# Reviewing mutations in a minibinder against Clostridioides difficile FabZ

A phenylalanine on a β-strand stands in the middle of the modelled binding site on FabZ, the 3-hydroxyacyl-[acyl-carrier-protein] dehydratase of *Clostridioides difficile*. The binder is a helical protein of 65 residues. All structures and binding effects here are computed, and none is measured in an experiment.

Target sequence: MLNIDEIKKLIPHRYPFLLVDKITELEVGKRAVGIKNVTVNEPFFQGHFPEYPLMPGVLIVEALAQVCGVAMMSVEENKGKLGVFAGIDKVRIKREVRPGDTLTMEVEMTTLRKNIAKADAKAYVGEELVCKGELMFALVEK

Starting binder: GKYEKILSLLAKGELEKALQKAEKYAEENKEEYQNSGDYDDIKYFKFNYYVYRLIIINIKFVINS

The binder's first helix lays Tyr3, Leu7 and Leu10 across the target's strands. Its third helix places Phe47 among target Gly57, Val58, Val61, Ile88, Val91 and Ile93, while Val51, Leu54 and Ile55 gather around the central phenylalanine, target Phe85. Each mutant is made from, and compared with, the best design so far. Mutations always refer to the binder.

## p.Ala11Asp/p.Ile55Phe

Ala11, in the first helix, touches target Asn115 and Ile116, and Ile55 touches target Phe85 and Ala86. The mutant is predicted to bind much worse, with no reliable placement on the target. A charge beside Ile116 or a bulky ring against the strand could each be responsible.

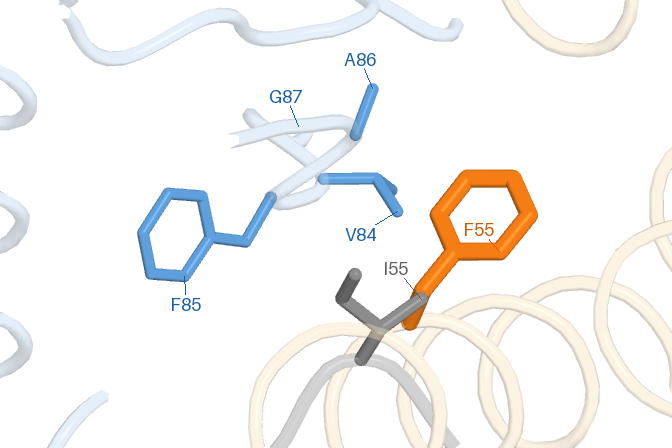
The p.Ile55Phe site near target Phe85 and Ala86, with the old side chain gray, the new one orange and target residues blue. These views use one predicted model apiece and draw its polar contacts as dashes; some don't hold up in repeat predictions, and the text doesn't count them.

## p.Val51Pro

Val51 rests against target Phe85 and Ile88. Predicted binding is sharply reduced, and the complex becomes uncertain. Proline lacks the amide hydrogen needed within a helix, so it probably distorts the third helix where it meets the target.

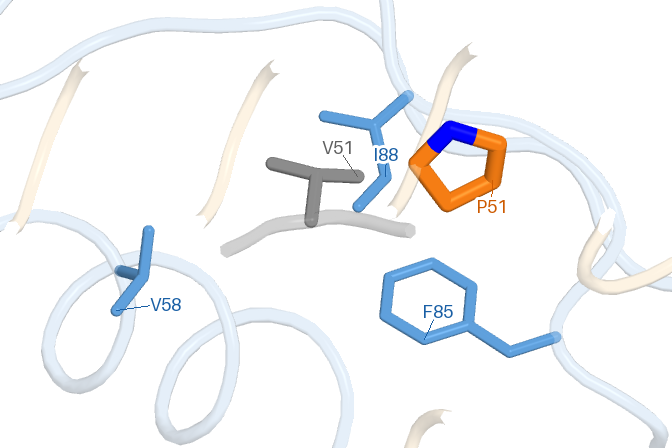
The p.Val51Pro site with target Val58, Phe85 and Ile88.

## p.Ala11Ser/p.Ile55Arg

Ala11, beside target Asn115 and Ile116, gains a hydroxyl, and Ile55, on target Phe85 and Ala86, becomes long and charged. The predicted effect is strongly negative, leaving no dependable binding position. Arginine seems ill suited to this nonpolar patch, though the serine may contribute.

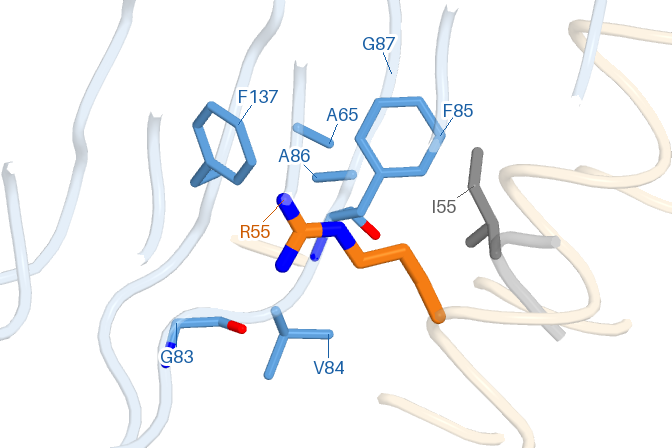
The p.Ile55Arg mutation, overlaid on the earlier design's pose, near target Val84, Phe85 and Ala86.

## p.Tyr3Trp/p.Val51Thr

Tyr3 covers target Gly87 and Ile88, and Val51 meets Phe85 and Ile88. This mutant is predicted to bind far worse and cannot be positioned with confidence. Tryptophan may be too large, or threonine's hydroxyl may be buried without a partner.

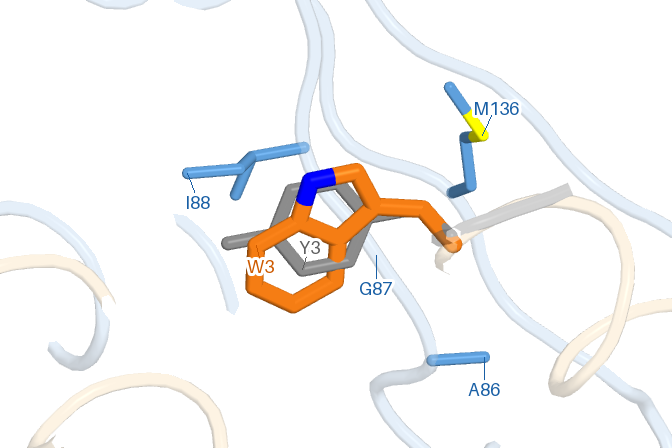
The p.Tyr3Trp site with target Ala86, Gly87, Ile88 and Met136.

## p.Ile55Val/p.Ser65Gln

Ile55 lies on target Phe85 and Ala86, while the terminal Ser65 only grazes target Leu82. Predicted binding is greatly improved, and this becomes the best design so far. Val55 keeps both contacts, Gln65 settles against Leu82, and binder Asp40 and Asp41 gain contacts with target Lys94, a salt bridge in the case of Asp40. A smaller side chain at 55 may let the helix seat better, but the longer glutamine could equally explain the gain.

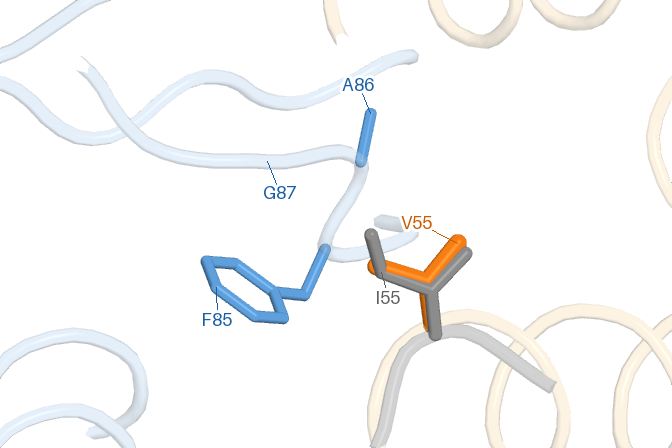
The p.Ile55Val site with target Phe85, Ala86 and Gly87.

## p.Asp41Asn/p.Leu54Phe

Asp41 forms salt bridges with target Arg92 and Lys94, and Leu54 nestles among target Phe17, Val58, Glu62 and Phe85. The predicted effect is negative and large, and no trustworthy complex emerges. Either the lost charge or crowding by the new ring could account for it.

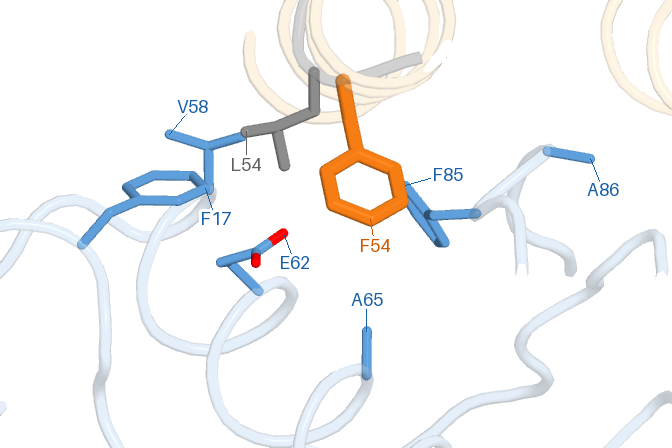
The p.Leu54Phe mutation, overlaid on the earlier design's pose, among target Phe17, Val58, Glu62 and Phe85.

## p.Asp40Gln/p.Tyr50Ile

Asp40 pairs with target Lys94, and Tyr50 leans on target Val58. Predicted binding falls steeply, and the binder's position is unresolved. The mutant gives up both a charge and an aromatic ring, so this result alone cannot identify the cause.

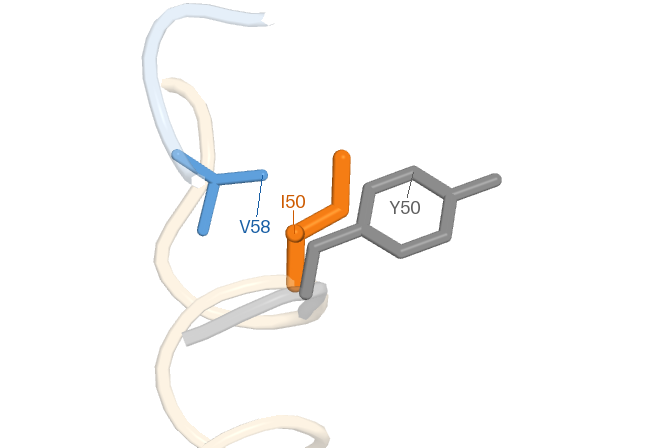
The p.Tyr50Ile site beside target Val58.

## p.Tyr50Ile

Tyr50, the ring against target Val58, now changes by itself. The mutant is predicted to bind much worse, again without a credible placement. This mutation is therefore enough to cause a loss like the previous one. The shorter, β-branched isoleucine presumably cannot replace the ring's reach and flat surface.

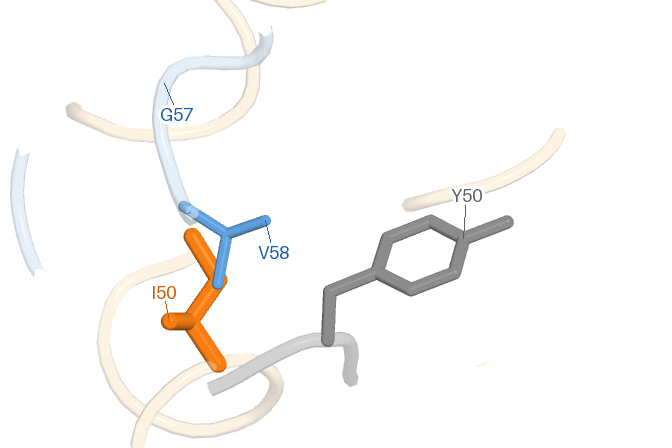
The p.Tyr50Ile mutation, overlaid on the earlier design's pose, near target Gly57 and Val58.

## p.Asp40Asn/p.Leu54Phe

Asp40 bridges to target Lys94, and Leu54 fills the space between target Phe17, Val58, Glu62 and Phe85. Predicted binding is greatly reduced, with no convincing complex. Both mutants carrying Phe54 fare badly, which suggests crowding, although each also removes an aspartate.

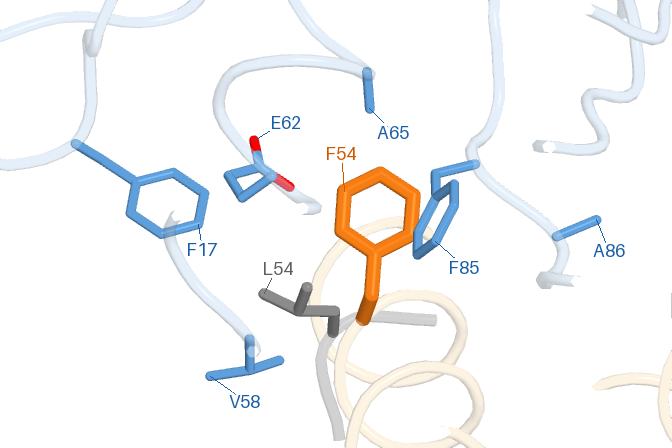
The p.Leu54Phe mutation, overlaid on the earlier design's pose, with target Phe17, Val58, Glu62 and Phe85.

## p.Tyr44Asp/p.Val51Ser

Tyr44, in the third helix, contacts target Leu54, Pro56, Gly57 and Ile93 and hydrogen-bonds to the backbone of Met55. Val51 touches target Phe85 and Ile88. The predicted effect is strongly negative. Asp44 keeps none of that packing and bonds to the backbone of target Gly57 instead, while Ser51 only brushes its neighbours. Binder Asn58 gains contact with Phe85, but the loss of hydrophobic surface probably outweighs this.

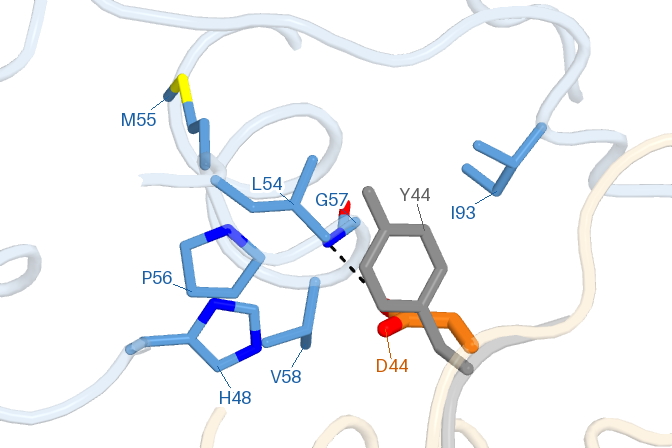
The p.Tyr44Asp site with target Leu54, Met55, Pro56, Gly57 and Ile93.

## p.Gln65Val

Gln65 ends the chain against target Leu82. The mutant is predicted to bind far worse, and its placement is unreliable. This contact hardly explains so large a loss, but the result suggests that glutamine contributes to the earlier gain and that hydrophobicity alone is insufficient here.

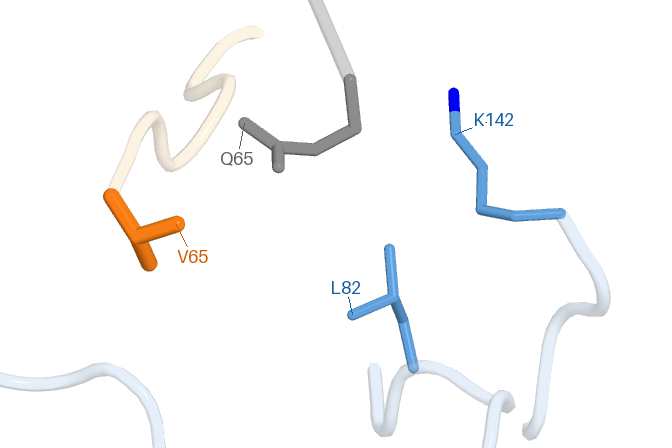
The p.Gln65Val mutation, overlaid on the earlier design's pose, near target Leu82 and Lys142.

## p.Phe47Met

Phe47 occupies the hollow lined by target Gly57, Val58, Val61, Ile88, Val91 and Ile93. Predicted binding drops markedly. Met47 no longer reaches Ile88 or Val91. Binder Leu10 also leaves target Ala86, and Asp41 loses its salt bridge to Arg92. A slim, flexible chain seems to fill the hollow less well than a ring.

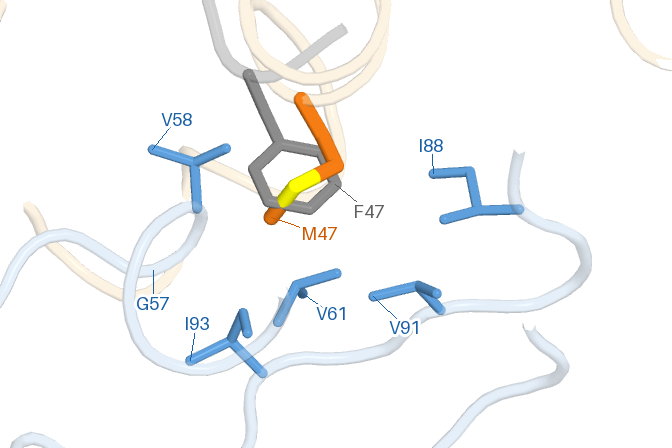
The p.Phe47Met site with target Gly57, Val58, Val61, Ile88, Val91 and Ile93.

## p.Ala11Phe

Ala11 touches target Asn115 and Ile116, and its backbone hydrogen-bonds to Asn115. The predicted effect is large and negative. Phe11 retains only its packing against Asn115. Although binder Asn58 gains contact with Phe85, Glu4, Leu7 and Leu10 lose target Met136, Ile116 and Ala86, respectively. The ring probably props the first helix away from the strands.

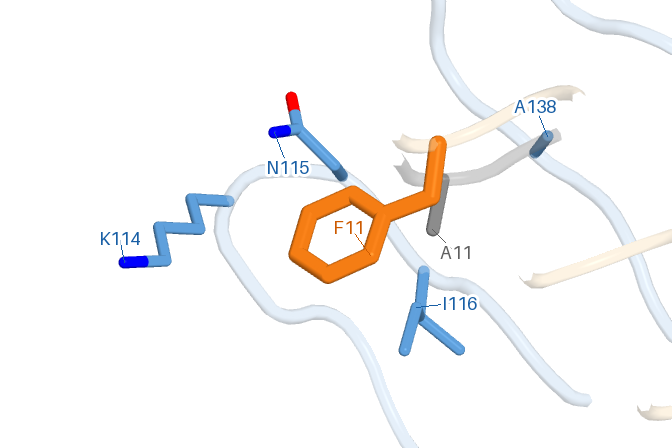
The p.Ala11Phe site with target Lys114, Asn115, Ile116 and Ala138.

## p.Ile57Arg

Ile57, in the third helix, has no lasting contact with the target. The mutant is predicted to bind better and becomes the best design so far. Arg57 reaches target Phe17, where its long chain and flat guanidinium group may lie favorably against the ring. The salt bridges from Asp40 to target Lys94 and from Asp41 to Arg92 disappear, so they seem dispensable.

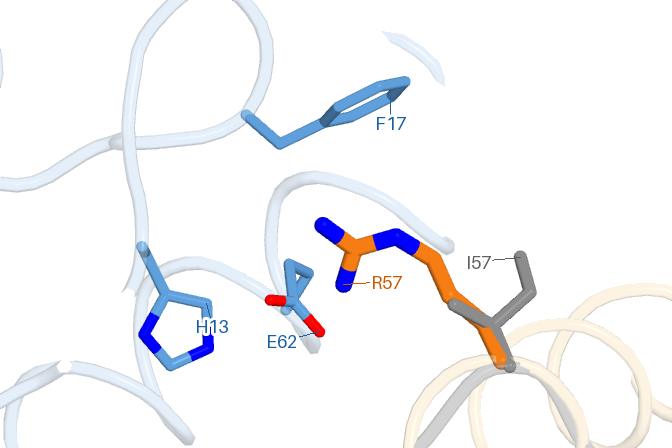
The p.Ile57Arg site with target His13, Phe17 and Glu62.

## p.Glu4Arg/p.Val51Leu

Glu4 lies against target Met136, and Val51 against Phe85 and Ile88. Predicted binding is reduced. Arg4 finds no stable partner, while Leu51 keeps Ile88 but trades Phe85 for target Val58 and Val61. Losing either the Met136 or the Phe85 contact could explain the decline.

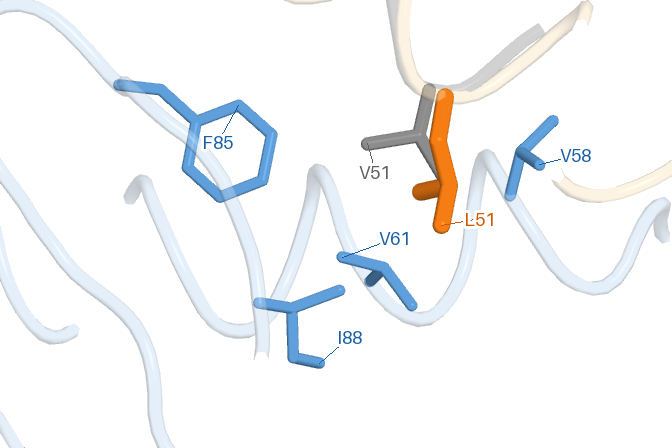
The p.Val51Leu site with target Val58, Val61, Phe85 and Ile88.

## p.Asn58Asp/p.Val62Ala

Asn58 only skims target His13, Glu62, Val84 and Phe85, and Val62 rests on target Leu82. Predicted binding is improved, and both mutations are kept. Asp58 contacts Val84 and hydrogen-bonds to the backbone of Phe85, while Ala62 makes only light contacts. Binder Phe47 gains target Val61, and Ala11 loses Asn115. The carboxylate plausibly satisfies a backbone amide on the strand, and alanine may allow a closer approach, but their contributions cannot be separated.

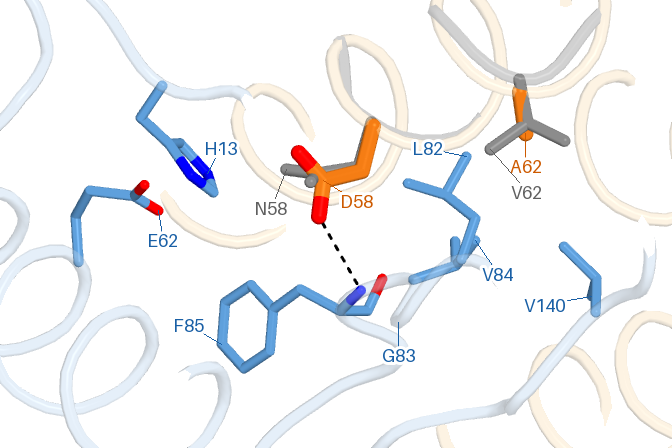
The p.Asn58Asp/p.Val62Ala sites with target His13, Leu82, Val84, Phe85 and Val140.

## What the predictions favor on FabZ

The best design overall carries p.Ile55Val/p.Ile57Arg/p.Asn58Asp/p.Val62Ala/p.Ser65Gln. It is predicted to bind far better than the starting binder, with a confidently modelled interface.

Final binder: GKYEKILSLLAKGELEKALQKAEKYAEENKEEYQNSGDYDDIKYFKFNYYVYRLVIRDIKFAINQ

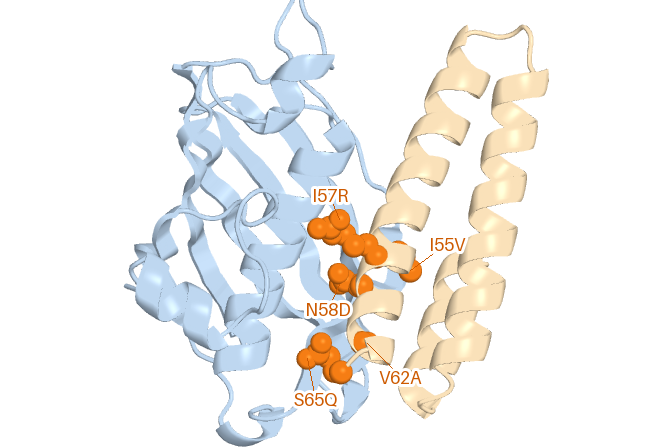
The whole final complex, with the target pale blue, the binder pale orange and side chains that differ from the start as orange spheres.

The predictions favor a closely fitted hydrophobic core. The binder needs an aromatic ring at 47 for the hollow by target Ile88 and Val91, and does better with tyrosine than isoleucine at 50, against target Val58. Around target Phe85, the favored set is Val51, Leu54 and Val55, though most evidence at these positions comes from paired mutations. In the first helix, Tyr3, Leu7 and Leu10 cover the strands, and a small Ala11 fits beside target Ile116.

Around this core, the predictions favor Arg57 against target Phe17, Gln65 at the terminus, and Asp58 bonded to the Phe85 backbone in combination with Ala62. The salt bridges from Asp40 to target Lys94 and from Asp41 to Arg92 appear optional.

The clearest things to avoid are proline at 51, a bulky ring at 11, valine at 65, and loss of the ring at 47 or 50. Larger or polar side chains facing target Phe85 from positions 51, 54 and 55 also appear only in mutants predicted to bind worse.